The target, a glyoxalase, poses a problem of mixed chemistry. The site is built from strands and loops in which tyrosines and aliphatic side chains lie among charged groups and exposed backbone. A binder has to cover the greasy parts without leaving the polar ones short of partners. Here the binder is a 120-residue nanobody.

Target sequence: MTDVSLITYTVTDLAAAKRFFGELIGAEPYADMPGYVGYRSGEIEIGLVPNAAKSEPDALPYWTVRDIAASVHALVDAGGTIVQEIRDVGYGLLVASVQDPNGAIVGLRQPPG

Starting nanobody: QVQLQESGGGLVQPGGSLRLSCAASGLTFGIYLESWYRQAPGKERELVATTLNIPSGIQYADSVKGRFTISRDNAKNTVSLQMNSLKPEDTAVYYCNLAVFPDGSQTEYWGQGTQVTVSS

The two are predicted to dock like this:
Amino acid sequence: MTDVSLITYTVTDLAAAKRFFGELIGAEPYADMPGYVGYRSGEIEIGLVPNAAKSEPDALPYWTVRDIAASVHALVDAGGTIVQEIRDVGYGLLVASVQDPNGAIVGLRQPPG
Amino acid sequence: QVQLQESGGGLVQPGGSLRLSCAASGLTFGIYLESWYRQAPGKERELVATTLNIPSGIQYADSVKGRFTISRDNAKNTVSLQMNSLKPEDTAVYYCNLAVFPDGSQTEYWGQGTQVTVSS
């Protein structure tokens, strides 16, 4: 079973984003650091990311998967285009991103293990 | 248990360079933020540079932009700070920090610090 577990928002004005998402979510952030502000909304984490690389999408839902290679392969077979190849982003956490045929991008992450 | 070990501090002349490294041992998951902080005598600890793993994001203090570069070796789980064009005002104890967010809560780990001294 795969689930959306994280949605990241790249932001240029972090203070304004904190006011907006704080109002929307109705909760205080669980993390409030210069490089990352995180909220929990139900079972999903909402991450506000200042200073993201310019190539990063404005919003990116990450789906947690058990086998990222199989998932990417299946999504490509379903008409997807790889945006970022599978890569280790440290500590064995694997990530990738795939664009659907209509242009929406999804992130995938596989925890180590 | 996550443990952090800094290395690479020392004494350099103004204009010189140093490379700090921070090796992490232990297991962590998800989003994490790795940072270098510094604290000069009589001053508060200040953020120098930080890097986020997903999405990739890097931030520098204004005082070090263009001179310092944070980078990560994902195979070795080592974060480094290349410090070029060093000035006496960069003199401080430099600390490695790892922030992790398991289950949507914040946990931070700190190294013990490494001294950087810039003086002629």

Structures and outcomes alike are computed predictions, and nothing is measured in the lab. Numbering runs sequentially along each chain, not by an antibody scheme. Every swap is in the binder, and each mutant is built on and compared with the best design so far, called the reference.

In the starting model, the binder's CDR1 reaches from target Y36 to target Y91 and P112. CDR2 lies against target V49 and Y62, while CDR3 covers target Y30, A31 and M33. The framework also takes part, mainly along the target stretch from D88 to Y91.

The first mutant, Y32L with L33D, scores far below the reference. The model cannot place it reliably, so only the old contacts offer clues. Binder Y32 rests against target G90 and Y91 and hydrogen bonds to the target V89 backbone. Binder L33 sits among target M33, G35 and Y36, where a carboxylate would probably be costly to bury.

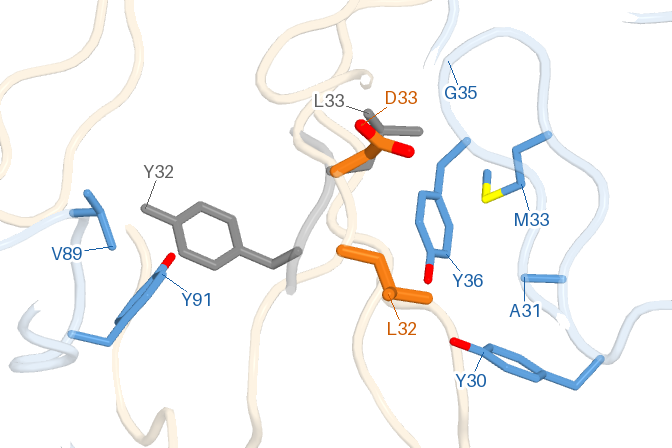
Y32L and L33D laid onto the earlier pose near target M33, Y36 and Y91, with old side chains gray, new ones orange and target residues blue. Only one of the repeated predictions is pictured each time, with dashes for its possible hydrogen bonds; the description keeps to bonds found in a majority of the models.

Y32Q, L52G and P55F together are expected to hurt badly, and again the pose is uncertain. Glycine deletes the side chain that binder L52 sets against target Y36 and V49. Phenylalanine asks for much more room than proline beside target T8, V49 and E56, and glutamine gives up the ring next to target Y91. Any of these could contribute.

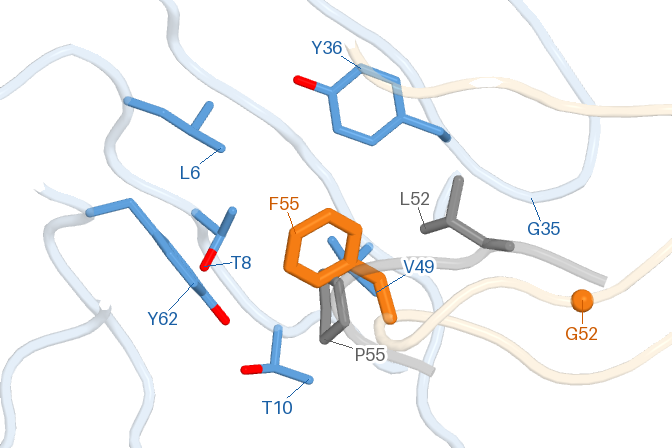
P55F and L52G near target T8, Y36 and V49.

Combining I31M, L33F, E34M and S56W gives a mutant that scores far lower, with no dependable binding geometry. Methionine cannot reproduce the hydrogen bond from binder E34 to target Y91. The other swaps reshape the contacts around target Y36 and put a bulky indole where serine only grazed the target.

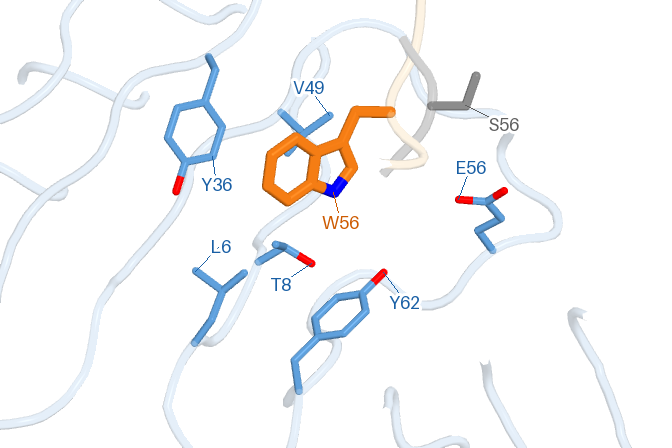
S56W with target V49, E56 and Y62.

The pair I58F and G104P scores below the reference. Both positions made only faint contact, and neither new residue finds a lasting partner. Elsewhere, binder Y32 loses its bond to the target V89 backbone, and binder L27 replaces T28 against target Y91. Proline may restrict CDR3, but the contacts do not settle the cause.

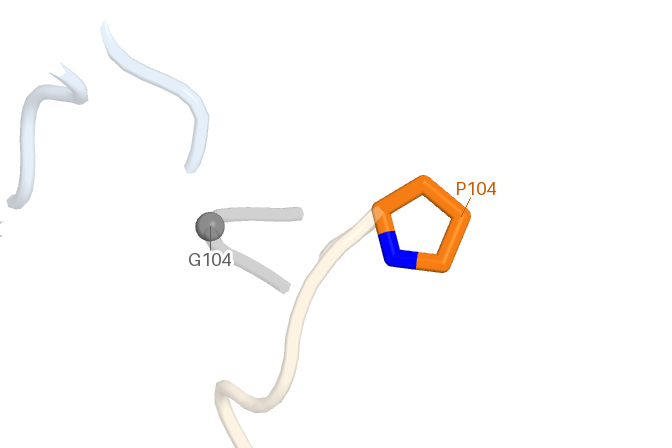
G104P with the old binder laid onto the new pose and no target residue close enough to draw.

L33Y, L52I and F101S are expected to hurt heavily as a set. No trustworthy pose emerges. All three original residues touch target Y36, and binder F101 also spans target Y30, A31 and M33. Serine cannot cover that broad nonpolar patch, which is one plausible reason for the drop.

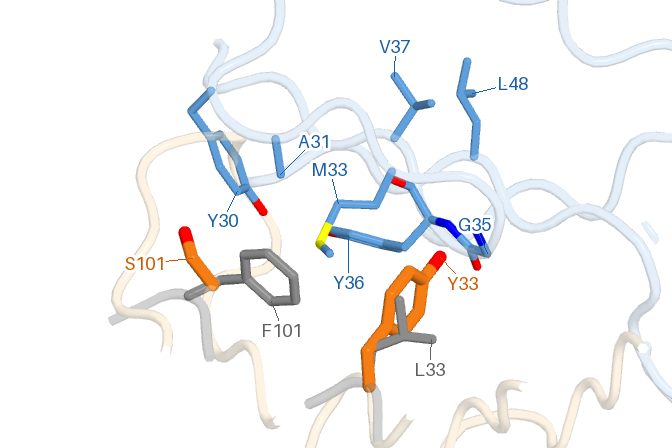
L33Y and F101S laid onto the earlier pose near target Y30, M33 and Y36.

With P55A, G57I and S105E, the mutant scores about level with the reference. Alanine gives up proline's contacts with target T8, V49 and E56, while the new isoleucine picks up target V49, so loss and gain may cancel. Binder E105 only brushes target Y30, as serine did. The reference stays.

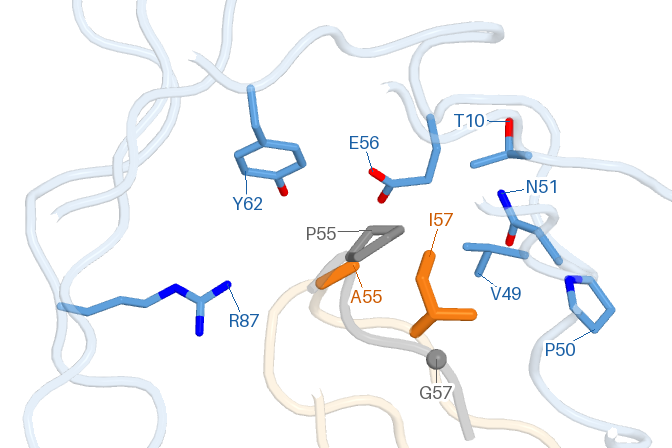
P55A and G57I near target V49, N51 and E56.

G30K, I58S and F101L score far below the reference and leave the placement unresolved. Leucine keeps position 101 hydrophobic but lacks the flat ring. Lysine adds bulk and positive charge where glycine lay near target L93 and R109. Both are plausible liabilities, and this mutant cannot separate them.

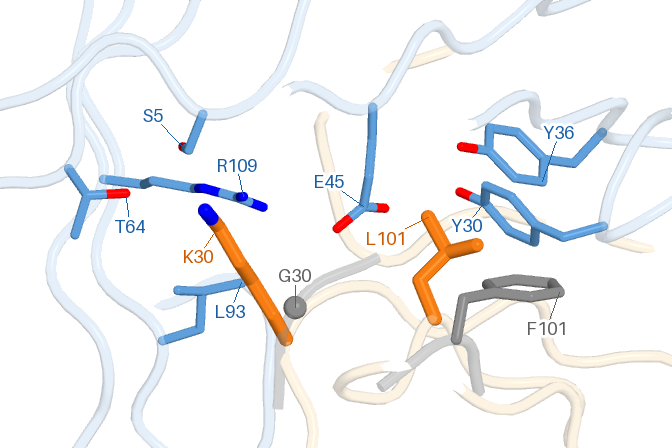
F101L and G30K laid onto the earlier pose near target Y30, Y36, L93 and R109.

F29Y with P102L is expected to help. Where phenylalanine reached only target P112, tyrosine covers target L93, P111 and P112, and aromatic rings generally sit well against prolines. Binder L102 hardly meets the target, but the neighbouring D103 backbone now hydrogen bonds to target E45, perhaps because the loop is freer. Binder N53 gains a bond to the target V89 backbone as binder Y32 loses one. Both swaps enter the reference.

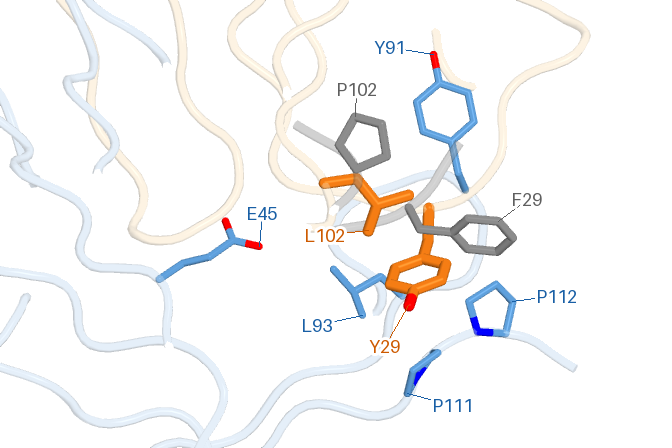
F29Y and P102L with target E45, L93, P111 and P112.

The mutant carrying L52Q, S56R and F101I scores far lower. Glutamine retains only a glancing hold on target Y36 and V49, and isoleucine loses target A31. Binder R56 forms a salt bridge with target E56 but also presses against the like charge of target R87. The bridge apparently cannot make up for the rest, which includes the loss of the binder N53 hydrogen bond.

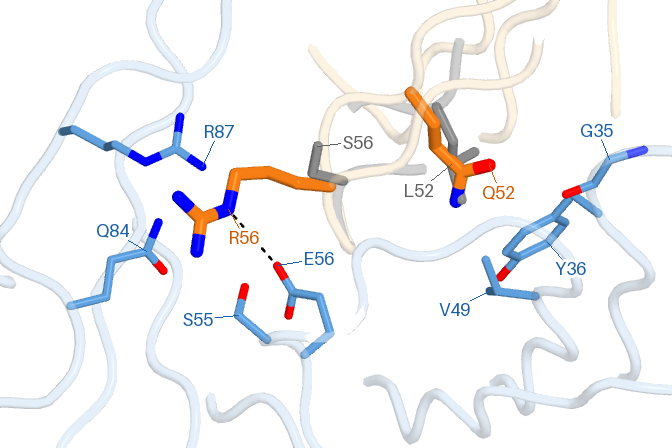
S56R and L52Q near target Y36, V49, E56 and R87.

Y29M, I31M and F101W are expected to hurt. Each new side chain keeps its predecessor's partners, so their contacts do not explain the decline. Elsewhere, binder N53 lets go of the target V89 backbone, and binder Q59 shifts from target N51 toward target P34 and G35. Touching the same residues need not mean fitting them equally well.

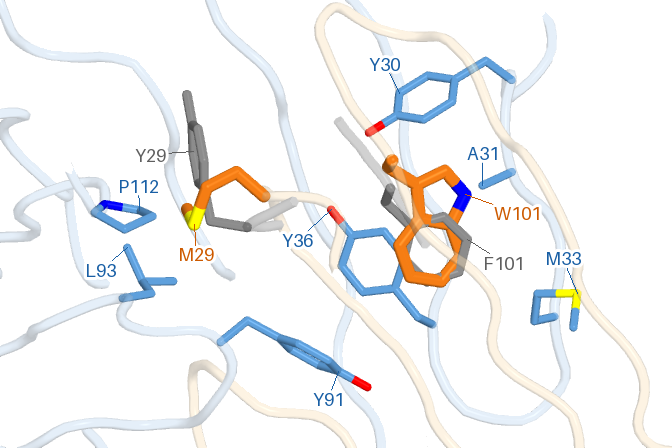
F101W and Y29M near target Y30, M33, Y36, L93 and P112.

L52E plus Q59G scores far below the reference, and the model finds no convincing arrangement. Glutamate brings a charge to the nonpolar contact with target Y36 and V49, while glycine removes the side chain that hydrogen bonds to target N51. Both changes probably loosen the seating of CDR2.

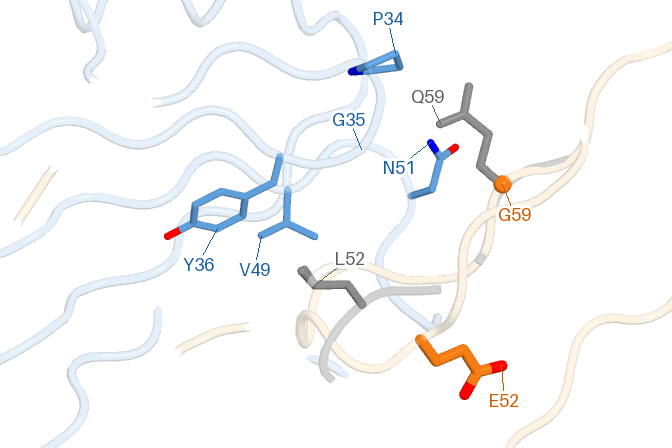
L52E and Q59G laid onto the earlier pose near target Y36, V49 and N51.

L52I, S56D and Q106A leave the prediction essentially unchanged, and none is kept. Isoleucine holds both target Y36 and V49, suggesting that it was not the main trouble when combined with L33Y and F101S. Binder D56 trades backbone hydrogen bonds with target A53 and E56 for a salt bridge to target R87. Alanine gives up most of the contact that binder Q106 made with target A31 and M33.

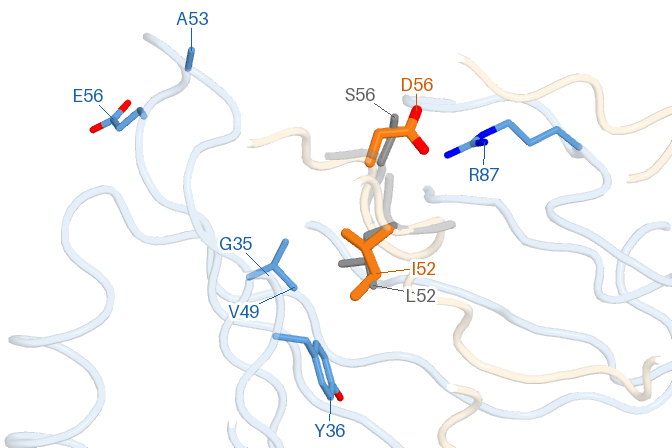
S56D and L52I near target Y36, V49, E56 and R87.

Y29M, L52E, N53W and Q106E together are expected to hurt severely. Without a reliable pose, the explanation is tentative. Position 52 is again charged, and tryptophan replaces the small amide through which binder N53 bonds to the target V89 backbone. The new E106 also brings an acid to the neighbourhood of target D32.

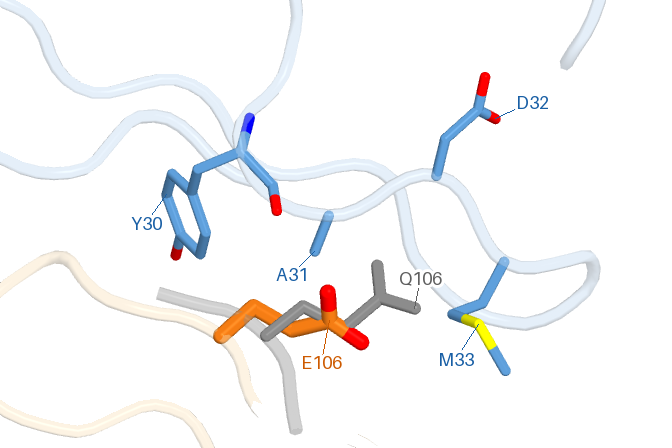
Q106E with target Y30, A31, D32 and M33.

The combination of L52A, I58K, D103V and G104S scores far below the reference. Alanine loses target Y36 and scarcely reaches target V49. Binder K58 drops a backbone bond to target N51, and binder S104 lacks glycine's backbone bonds to target R40 and E45. Valine removes an acid from beside target E45, but any benefit seems swamped, with binder N53 and Q59 also losing hydrogen bonds.

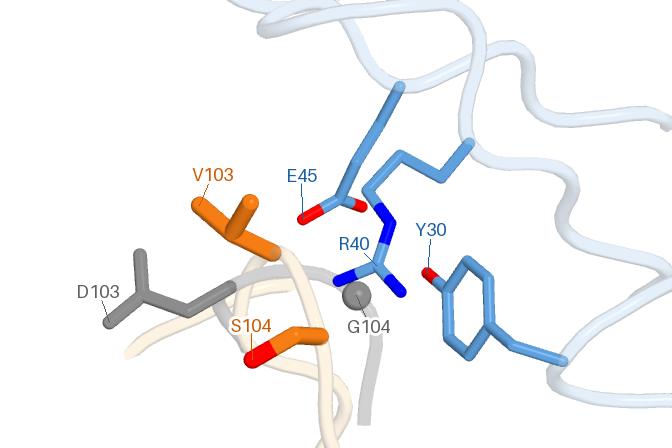
D103V and G104S with target Y30, R40 and E45.

I31T, P55L and S56D score above the reference. Leucine keeps proline's partners, target T8, V49 and E56, while threonine keeps target Y36 and gives up target L6. This time binder D56 hydrogen bonds to target S55 and, through backbone, to target N51 and E56. The binder I54 backbone gains bonds to target Y62 and R87, so replacing proline may let CDR2 settle more closely. All three swaps carry forward.

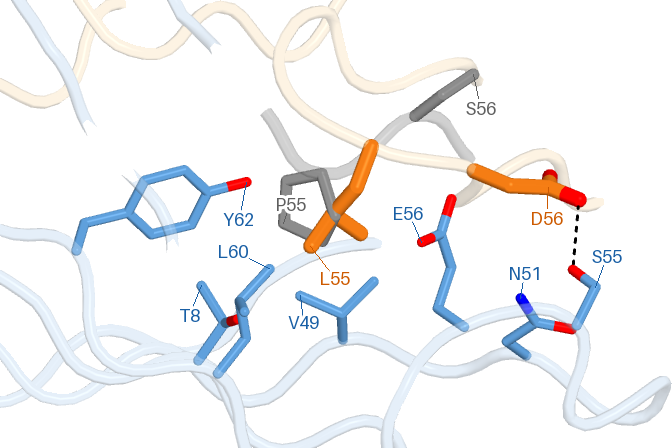
P55L and S56D near target T8, V49, N51, S55 and E56.

G57T, I58T, V100R and D103G are expected to help. Glycine keeps the backbone bonds to target R40 and E45 without holding a carboxylate beside that glutamate, which plausibly relieves repulsion. Binder T57 now rests against target V49 and N51, whereas binder T58 and R100 make no consistent contact. Binder E34 and N77 regain hydrogen bonds to target Y91, and binder D56 pairs with target R87. The four swaps join the reference together.

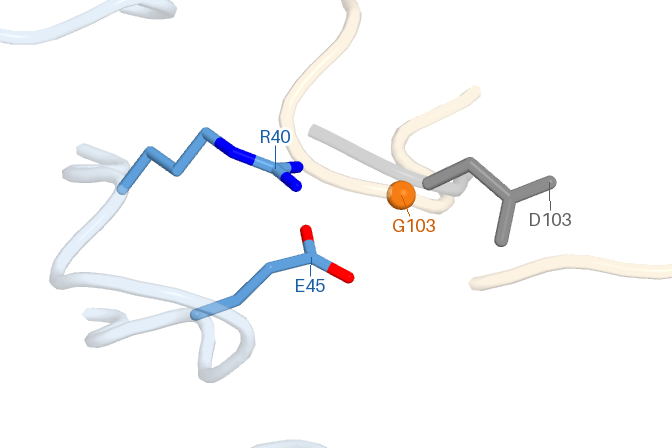
D103G with target R40 and E45.

T28S, Y29W and Y32I also score above the reference and are kept. The partners of these positions do not change: binder W29 covers target L93, P111 and P112, binder I32 leans on target Y91, and binder S28 only skims it. The larger indole may cover its patch more fully, though the contacts do not show this. Binder I54 recovers its backbone bond to target Y62, and binder D56 exchanges its salt bridge for a backbone bond to target A53.

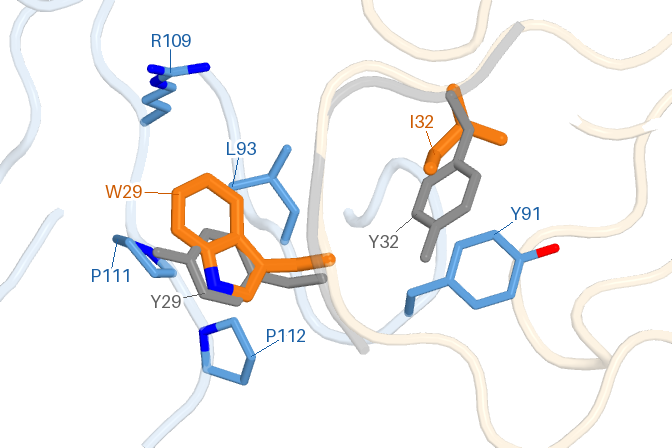
Y29W and Y32I near target Y91, L93, P111 and P112.

That mutant is the best design overall. It scores far above the start and has a confidently predicted interface. Relative to the start, it carries T28S, F29W, I31T, Y32I, P55L, S56D, G57T, I58T, V100R, P102L and D103G.

Final nanobody: QVQLQESGGGLVQPGGSLRLSCAASGLSWGTILESWYRQAPGKERELVATTLNILDTTQYADSVKGRFTISRDNAKNTVSLQMNSLKPEDTAVYYCNLARFLGGSQTEYWGQGTQVTVSS

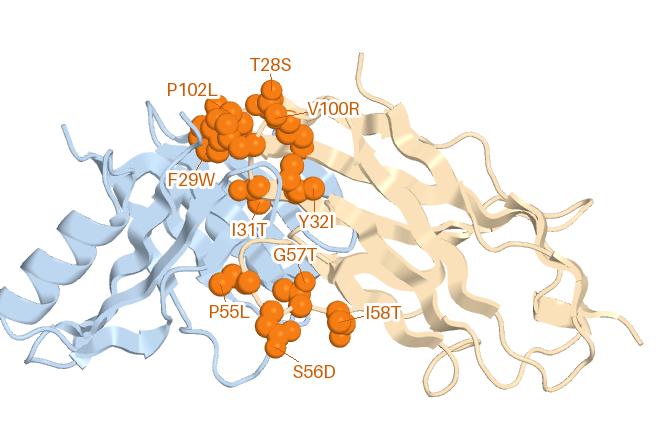
The final complex, with the target pale blue, the binder pale orange and side chains that differ from the start as orange spheres.

No swap is tested alone, so what this target wants is inferred from combinations. The predictions favor a nonpolar core around target M33, Y36 and V49, supplied by binder L33, L52 and F101. Position 52 accepts leucine or isoleucine, while every mutant with a tiny, polar or charged residue there scores far lower. Every mutant that replaces binder L33 or F101 also falls below its reference, even with another hydrophobic residue.

Around that core, the predictions favor a large aromatic at binder position 29 for target L93, P111 and P112, and leucine at 55 for target T8 and V49. Target Y91 is held by binder A24, L27 and I32, with hydrogen bonds from binder E34 and N77. Position 32 need not be aromatic, although the mutants with leucine or glutamine there fare poorly.

At the polar edges, the favored designs use the amides of binder N53, N74 and Q59 for the target V89 and D88 backbone and for target N51. Small residues at binder 56 and 57 accompany close backbone pairing in CDR2, and glycines at 103 and 104 offer their backbone to target E45. The things to avoid appear to be charge or lost bulk in the core, an acid beside target E45, and trading snug contacts for a salt bridge.